Recognizing the swinepox virus K3 homolog with an antibody

The K3 homolog of swinepox virus presents a chemically mixed surface, where aliphatic side chains lie among amides and charges of both signs. An antibody must cover the greasy patches while repaying nearby polar groups for the water they lose.

The target sequence is MSTMNTLAFCYGLPNINDITQGIIFVRNNIFYSYLTDYAMEACILNYINIRADKIEDLKKSLVGKTISVRVIRVDVLKGYIDVSIV

The starting antibody Fv is VH: QVQLLESGGKLVKPGGSLRLSCAASGFTFSYNDMIWIRQAPGKGLEWISYISANGILKIYADSLMGRFTISRDNAKNSLYLQMNSLRTEDTAVYYCARINIGPSSRGDYVYYGFHWGQGTLVTVSS VL: DIVMTQSPLSLPVTPGEPASISCRSSQSLVSIYGENLLEWYLQKPGQSPQLLIYLASNRASGVPDRFSGSGSGTDFTLKISRVEAEDAGVYYCMQRYMKPFTFGGGTKVEIK

In silico complex, binder last:
Amino acid sequence: MSTMNTLAFCYGLPNINDITQGIIFVRNNIFYSYLTDYAMEACILNYINIRADKIEDLKKSLVGKTISVRVIRVDVLKGYIDVSIV
Amino acid sequence: QVQLLESGGKLVKPGGSLRLSCAASGFTFSYNDMIWIRQAPGKGLEWISYISANGILKIYADSLMGRFTISRDNAKNSLYLQMNSLRTEDTAVYYCARINIGPSSRGDYVYYGFHWGQGTLVTVSS
Amino acid sequence: DIVMTQSPLSLPVTPGEPASISCRSSQSLVSIYGENLLEWYLQKPGQSPQLLIYLASNRASGVPDRFSGSGSGTDFTLKISRVEAEDAGVYYCMQRYMKPFTFGGGTKVEIK
């Protein structure tokens, strides 16, 4: 865990296959989920590289919403978490 | 044992409608994105439609021109394809498929491969 | 949509000889993790397609080591080092980079 996290409460890491809540946001046309229970961002694998004509409609329907996600991968060394919207 | 079983394929006249079903078992259906793929006799594989696990994202091949609708019922572990305004070129075996997630050779989880059903034949002919 | 172009369309092969199938995509298939999101399938007559290669070069479980995949970015190759009779069928590449996932046109491998 990087020293950047010492300024907040230490959050646990999710386990693979856990269902948790995430707030959806977009960065560079990639959909992410902020995992509120873990204070971590996760890439949404089932919404990666969506065709450009679908992205704006999806932003309107998803951004800012809290949605259930399933944890697919946790890479502690690289700080990557990947999820799938379920 | 993961199983996908398509049904509803039959002979239909041009301009008609048909609904295909795919019954899923052996896995948590509501966690998985699903697709329909077809193959005309003697031809290659053609992606038809995709639906996300929660049903919010639906994507269709442009060649369908709005004639097909994908849907799912997660409570019934079922995937559907409603086909309207059928044409002779829609004659094909229709497969439902699950998009797999699994460990890579490095232990990461990646999307790879499909689990395919056995297909159901739709024939569109006068 | 990403267009996948295969060559050749038909490939007659003498048993025991090597075979090579080319697949080209209309754009790069490299993921944010540096992975080439390209798969190879074999469809034998009367069967559903079966996965041979994923991530461009990894053999799926149970696939013989005479099958190998290579390439990156937009250019990919499937090689069979010594073709056997059971290898006959239609081979497809498919990109997993962007939905909708799309297939190459297929290469029919026939044993002479």

Residues are numbered sequentially along each chain, without an antibody numbering scheme. All structures here are models, and all binding effects are predicted from them rather than measured.

The first candidate, heavy D108F, replaces an aspartate in CDR-H3 that rests against target Arg73 and forms a salt bridge with it. With this mutation, the complex is predicted to be far more loosely bound than the starting design. No reliable binding geometry emerges. Losing the charge pair probably contributes, and the ring may be hard to accommodate.

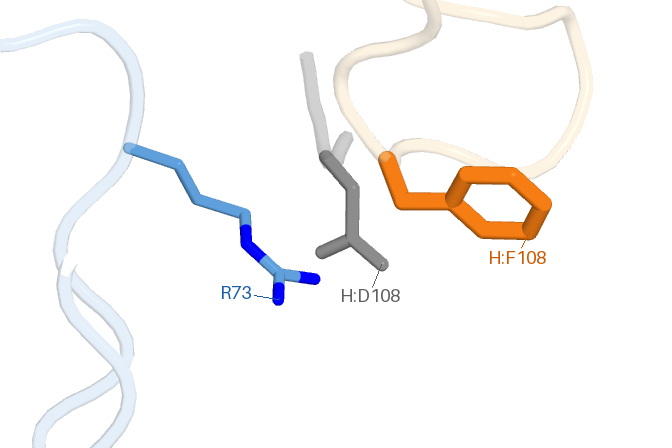
Heavy D108F beside target Arg73, with the old side chain gray, the new one orange and target residues blue. Each close-up shows one of several predicted models, with close polar atoms joined by dashes; the text counts only contacts that most of the models share.

Heavy S52G/Y109L alters a serine hydrogen-bonded to target Tyr47 and a tyrosine lying against target Ile16 and Ile72. Compared with the starting design, predicted binding is better, and this candidate becomes the current lead. Gly52 makes no lasting contact, but Leu109 keeps both isoleucines, adds target Asn17 and Arg70, and forms a backbone hydrogen bond with Ile72. Light Lys99 gains another with target Asn49. The smaller leucine may let the loop settle against the target strand, although neither mutation is tested alone.

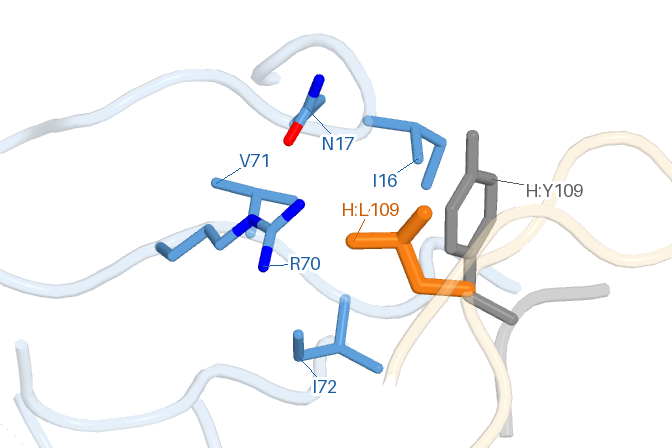
Heavy Y109L among target Ile16, Asn17, Arg70 and Ile72.

Next comes heavy Y31K/I101T/R106S with light Y97L. Heavy Tyr31 covers target Ile19, Arg70 and Val86, heavy Ile101 touches target Ile72, and heavy Arg106 sits near the like charge of target Arg73. Light Tyr97 contacts target Asn49, partly through its backbone. For this binder, predicted association is strongly disfavored relative to the current lead, and its placement is uncertain. Lost nonpolar contact may outweigh any relief of repulsion.

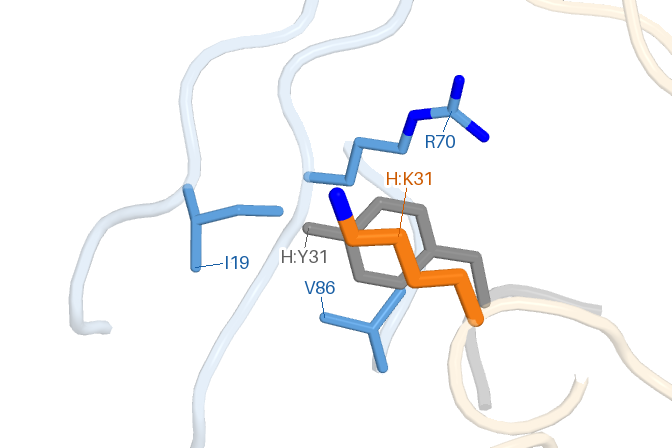
Heavy Y31K near target Ile19, Arg70 and Val86.

Heavy Y31F/L57N changes the same tyrosine and a CDR-H2 leucine that meets target Tyr47 and Leu58. With these mutations, the modelled complex seems much more loosely bound, with no dependable pose. An amide plausibly suits that hydrophobic patch poorly, but the missing hydroxyl at position 31 could also matter.

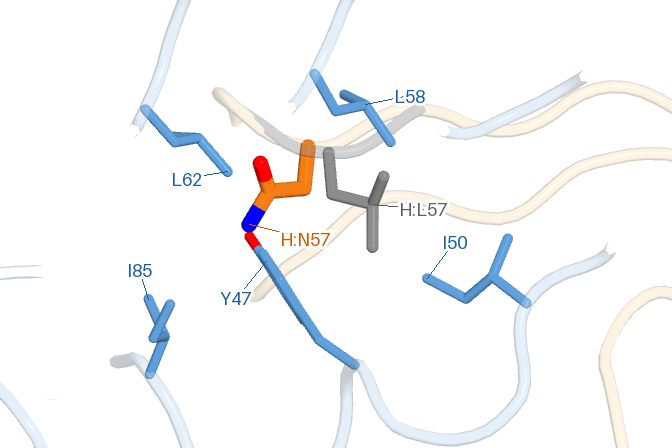
Heavy L57N near target Tyr47, Ile50 and Leu58.

Heavy Y111F removes only the hydroxyl from a ring lying against target Leu45. Set against the current lead, it is predicted to bind far worse, and the model cannot place it with confidence. The contacts do not explain this, since the hydroxyl had no evident hydrogen-bond partner on the target.

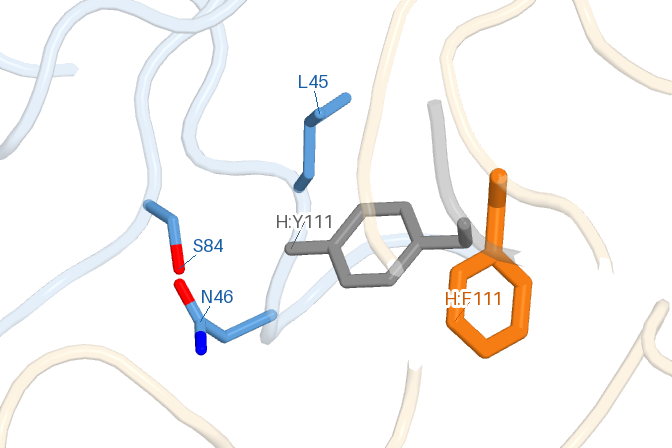
Heavy Y111F beside target Leu45, Asn46 and Ser84.

Heavy D33N/D108A neutralizes two aspartates, the first hydrogen-bonded to target Asn46 and the second paired with target Arg73. For this candidate, computed association is heavily disfavored, and no convincing pose is found. Asparagine can still form hydrogen bonds, whereas alanine cannot replace a salt bridge, but either mutation could be responsible.

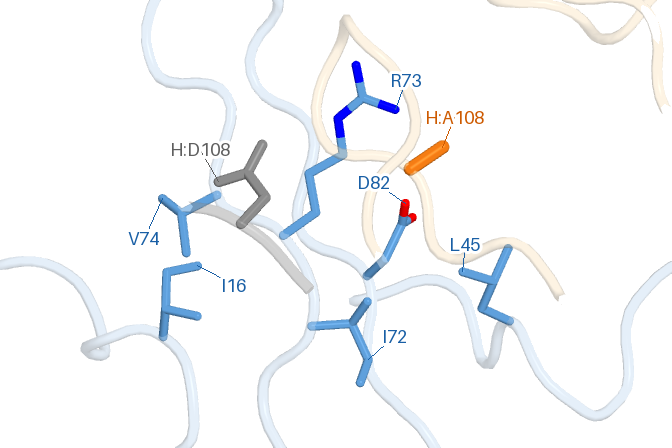
Heavy D108A near target Ile72, Arg73 and Val74.

Heavy S30R/V110I concerns a serine that only grazes target Val86 and a valine with no persistent target contact. With this pair, the complex is predicted to be more tightly bound, and the candidate becomes the current lead. Arg30 still just brushes Val86 and Ile110 stays off the target, so direct contacts leave the gain unexplained.

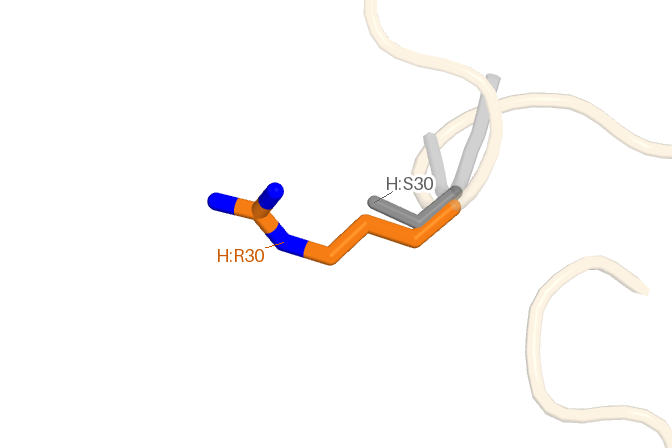
Heavy S30R, with no target residue close enough to be drawn.

Another candidate joins heavy Y50L/D108E to light Y33I/M98Y. Heavy Tyr50 skims target Asn46 and Tyr47, and heavy Asp108 pairs with target Arg73. Light Tyr33 leans on that arginine and hydrogen-bonds to target Asp82, while light Met98 touches target Asn49. The prediction is far worse than for the current lead, with no settled geometry. Glutamate preserves the charge at 108, but isoleucine offers Asp82 no polar partner, one possible cause among several.

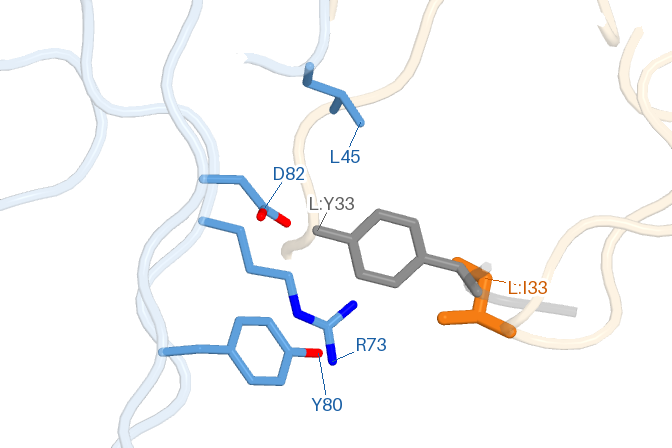
Light Y33I near target Arg73, Tyr80 and Asp82.

Heavy Y31D/D33G/Y111R comes with light Y97S. Heavy Tyr31 touches target Ile19 and Val86, heavy Asp33 bonds to target Asn46, heavy Tyr111 meets target Leu45, and light Tyr97 meets target Asn49. For this binder, association is predicted to be strongly disfavored, and its position is unresolved. Exchanging so much aromatic surface for charged or small groups probably leaves nonpolar patches poorly covered.

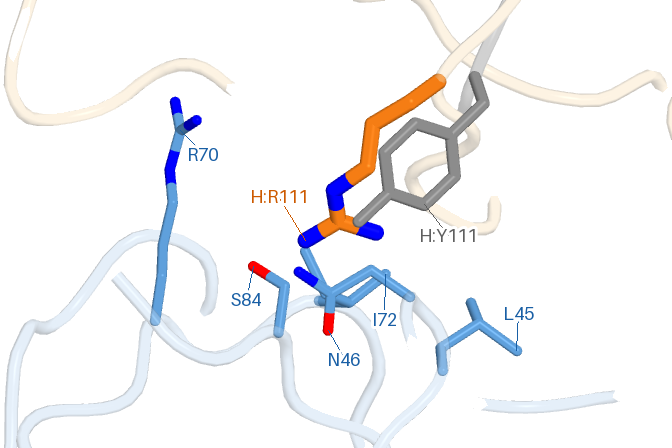
Heavy Y111R near target Leu45, Asn46 and Ile72.

Heavy N32Y/Y111E/Y112F is combined with light Y33N. Heavy Asn32 and Tyr112 have no regular target contact, heavy Tyr111 rests on target Leu45, and light Tyr33 engages target Arg73 and Asp82. With these mutations, the modelled complex seems far more loosely bound. The antibody shifts: heavy Glu111 only skims Leu45 and Asn46, light Asn33 loses touch with the target, and heavy Ile59 and Tyr60 release target Lys54. Glutamate is likely too polar for its patch, and asparagine too short to reach Asp82.

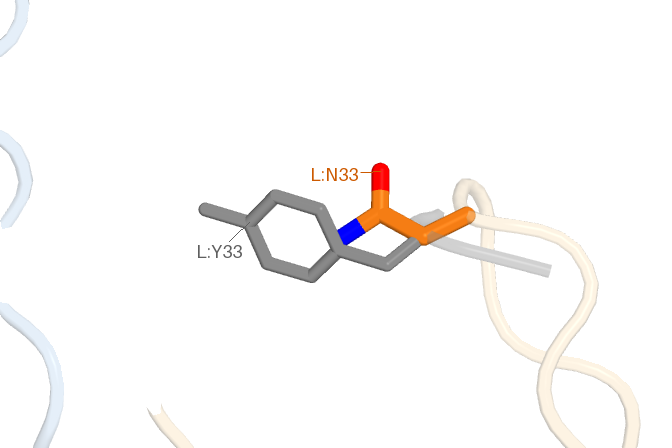
Light Y33N, with no target residue near enough to be drawn.

Heavy I56F/L57Y/I59L accompanies light Y33T. The heavy residues touch, in order, target Leu62, Tyr47 with Leu58, and Lys54, while light Tyr33 bonds to target Asp82. Relative to the current lead, computed binding is much worse, and no trustworthy pose results. The rings may crowd a surface fitted by aliphatic groups, or threonine may fall short of Asp82.

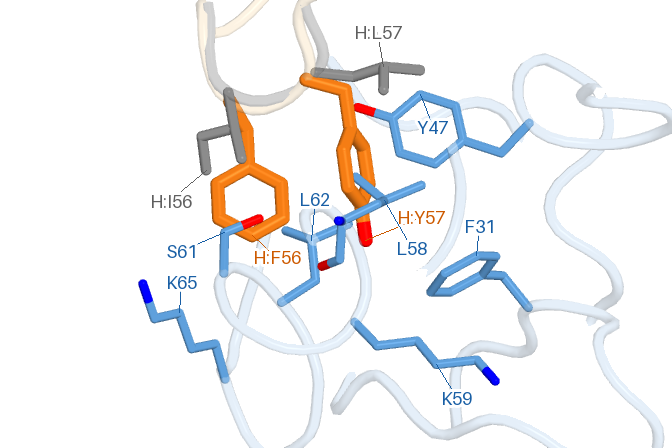
Heavy I56F/L57Y near target Tyr47, Leu58 and Leu62.

Light Y33R changes only the tyrosine that contacts target Arg73 and Asp82. For the binder carrying it, predicted association is favored, making it the current lead. Arg33 forms a salt bridge with Asp82 and lies against target Tyr80, while light Ile32 gains contact with target Ile48. The new charge pair and packing apparently outweigh repulsion from nearby Arg73.

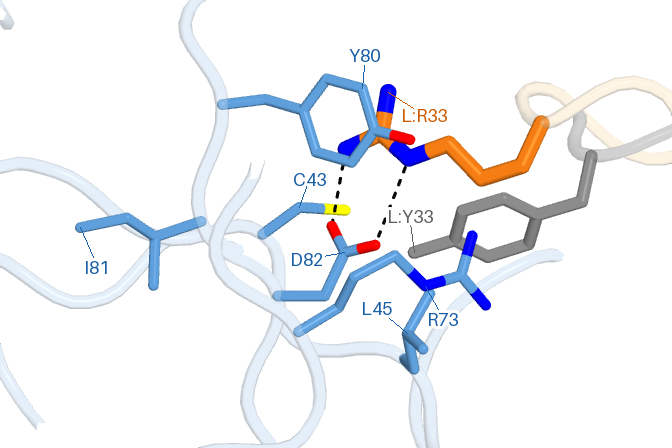
Light Y33R among target Arg73, Tyr80 and Asp82.

Heavy N32H/I99L/Y111F is paired with light S31D. Of the old residues, only heavy Tyr111 holds a steady contact, with target Leu45. With these mutations, the complex is predicted to be more tightly bound, and all are carried into the current lead. Heavy Phe111 touches target Leu45, Asn46 and Ile72, heavy Leu99 grazes Asn46, and the other two remain off the target. Heavy Tyr50 loses a hydrogen bond to the Asn46 backbone, and light Glu35 a salt bridge with target Arg73. Broader packing may compensate, but Y111F alone fared badly in an earlier lead, so its effect seems to depend on its surroundings.

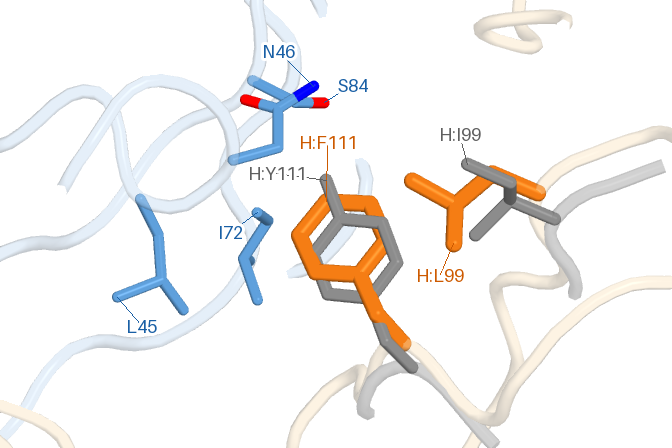
Heavy I99L/Y111F near target Leu45, Asn46 and Ile72.

Light R33V replaces the arginine that engages target Tyr80 and Asp82. Measured against the current lead in the model, predicted binding is far worse, with no credible pose. This single mutation supports the inference that the position needs both length and a hydrogen-bond donor, which tyrosine and arginine supply.

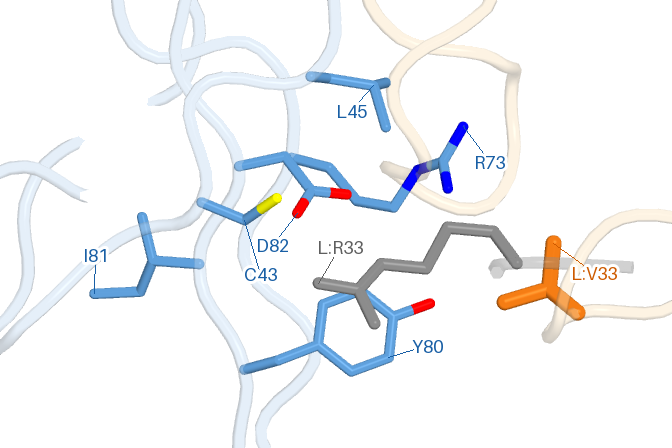
Light R33V near target Arg73, Tyr80 and Asp82.

Heavy D33E/L99I/F111I with light Y97P surrounds target Asn46. Heavy Asp33 bonds to it, heavy Leu99 brushes it, and heavy Phe111 covers it along with target Leu45 and Ile72; light Tyr97 touches target Asn49. For this candidate, predicted association is strongly disfavored, and the geometry is uncertain. A longer acid, a lost ring or a proline-constrained backbone could each disturb the fit.

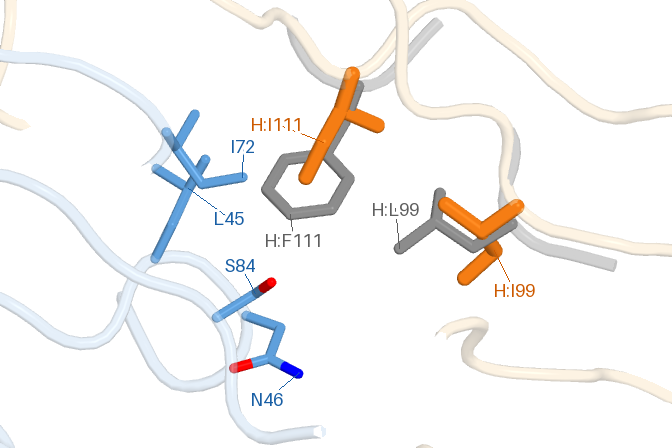
Heavy L99I/F111I near target Leu45, Asn46 and Ile72.

Heavy N54A/D108K alters an asparagine touching target Ile85 and the aspartate paired with target Arg73. With both mutations, the modelled complex seems more loosely bound. Ala54 only skims target Ile85 and Val86, Lys108 sets a positive charge against Arg73, and heavy Phe111 loses target Ile72. Repulsion probably contributes. Yet this pose survives, so the lost salt bridge may not fully explain the steeper declines with other mutations at 108.

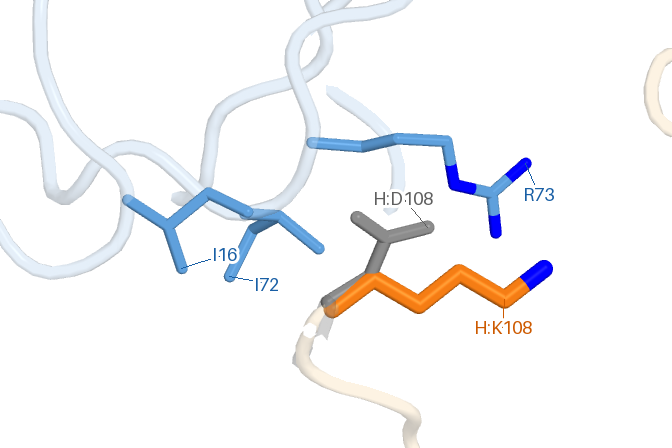
Heavy D108K near target Ile16, Ile72 and Arg73.

Heavy D33T/Y50H changes the aspartate bonded to target Asn46 and a tyrosine at the fringe of target Asn46 and Tyr47. The predicted result is far worse than the current lead, with no secure placement. Threonine may be unable to reproduce the carboxylate's hydrogen bond, though histidine could share the responsibility.

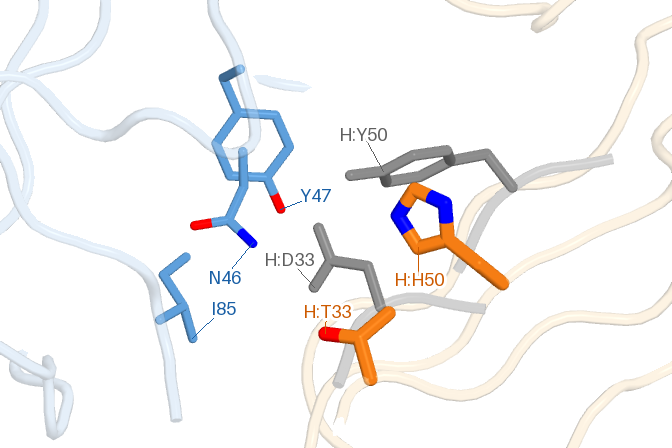
Heavy D33T/Y50H near target Asn46, Tyr47 and Ile85.

The best design overall carries heavy S30R/N32H/S52G/I99L/Y109L/V110I/Y111F and light S31D/Y33R. It is predicted to bind far better than the starting antibody, with a confidently modelled interface.

Its sequence is VH: QVQLLESGGKLVKPGGSLRLSCAASGFTFRYHDMIWIRQAPGKGLEWISYIGANGILKIYADSLMGRFTISRDNAKNSLYLQMNSLRTEDTAVYYCARLNIGPSSRGDLIFYGFHWGQGTLVTVSS VL: DIVMTQSPLSLPVTPGEPASISCRSSQSLVDIRGENLLEWYLQKPGQSPQLLIYLASNRASGVPDRFSGSGSGTDFTLKISRVEAEDAGVYYCMQRYMKPFTFGGGTKVEIK

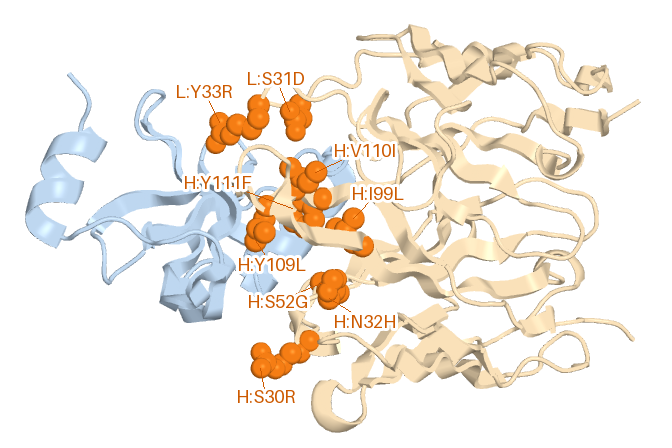
The final complex, with the target pale blue, the binder pale orange and side chains that differ from the start as orange spheres.

For this target, the predictions favor complementary charges on neighboring loops: aspartate at heavy 108 for target Arg73, and arginine at light 33 for target Asp82 and Tyr80. They also favor nonpolar cover around target Ile72 and Leu45, supplied by leucine at heavy 109 and a ring at heavy 111, where the choice of phenylalanine or tyrosine depends on context.

On weaker evidence from combined mutations, they favor keeping heavy Asp33 for target Asn46, heavy Tyr31 for target Val86, light Tyr97 for target Asn49, and aliphatic residues at heavy 56, 57 and 59 along the target's Leu58 helix. Salt bridges from heavy Asp62 and light Asp1 to target Arg51, and hydrogen bonds from light Lys99 to the target backbone, complete the interface but remain untested. The predictions disfavor short side chains at light 33, loss of the acid at heavy 108, and charged replacements for the rings at heavy 31 and 111.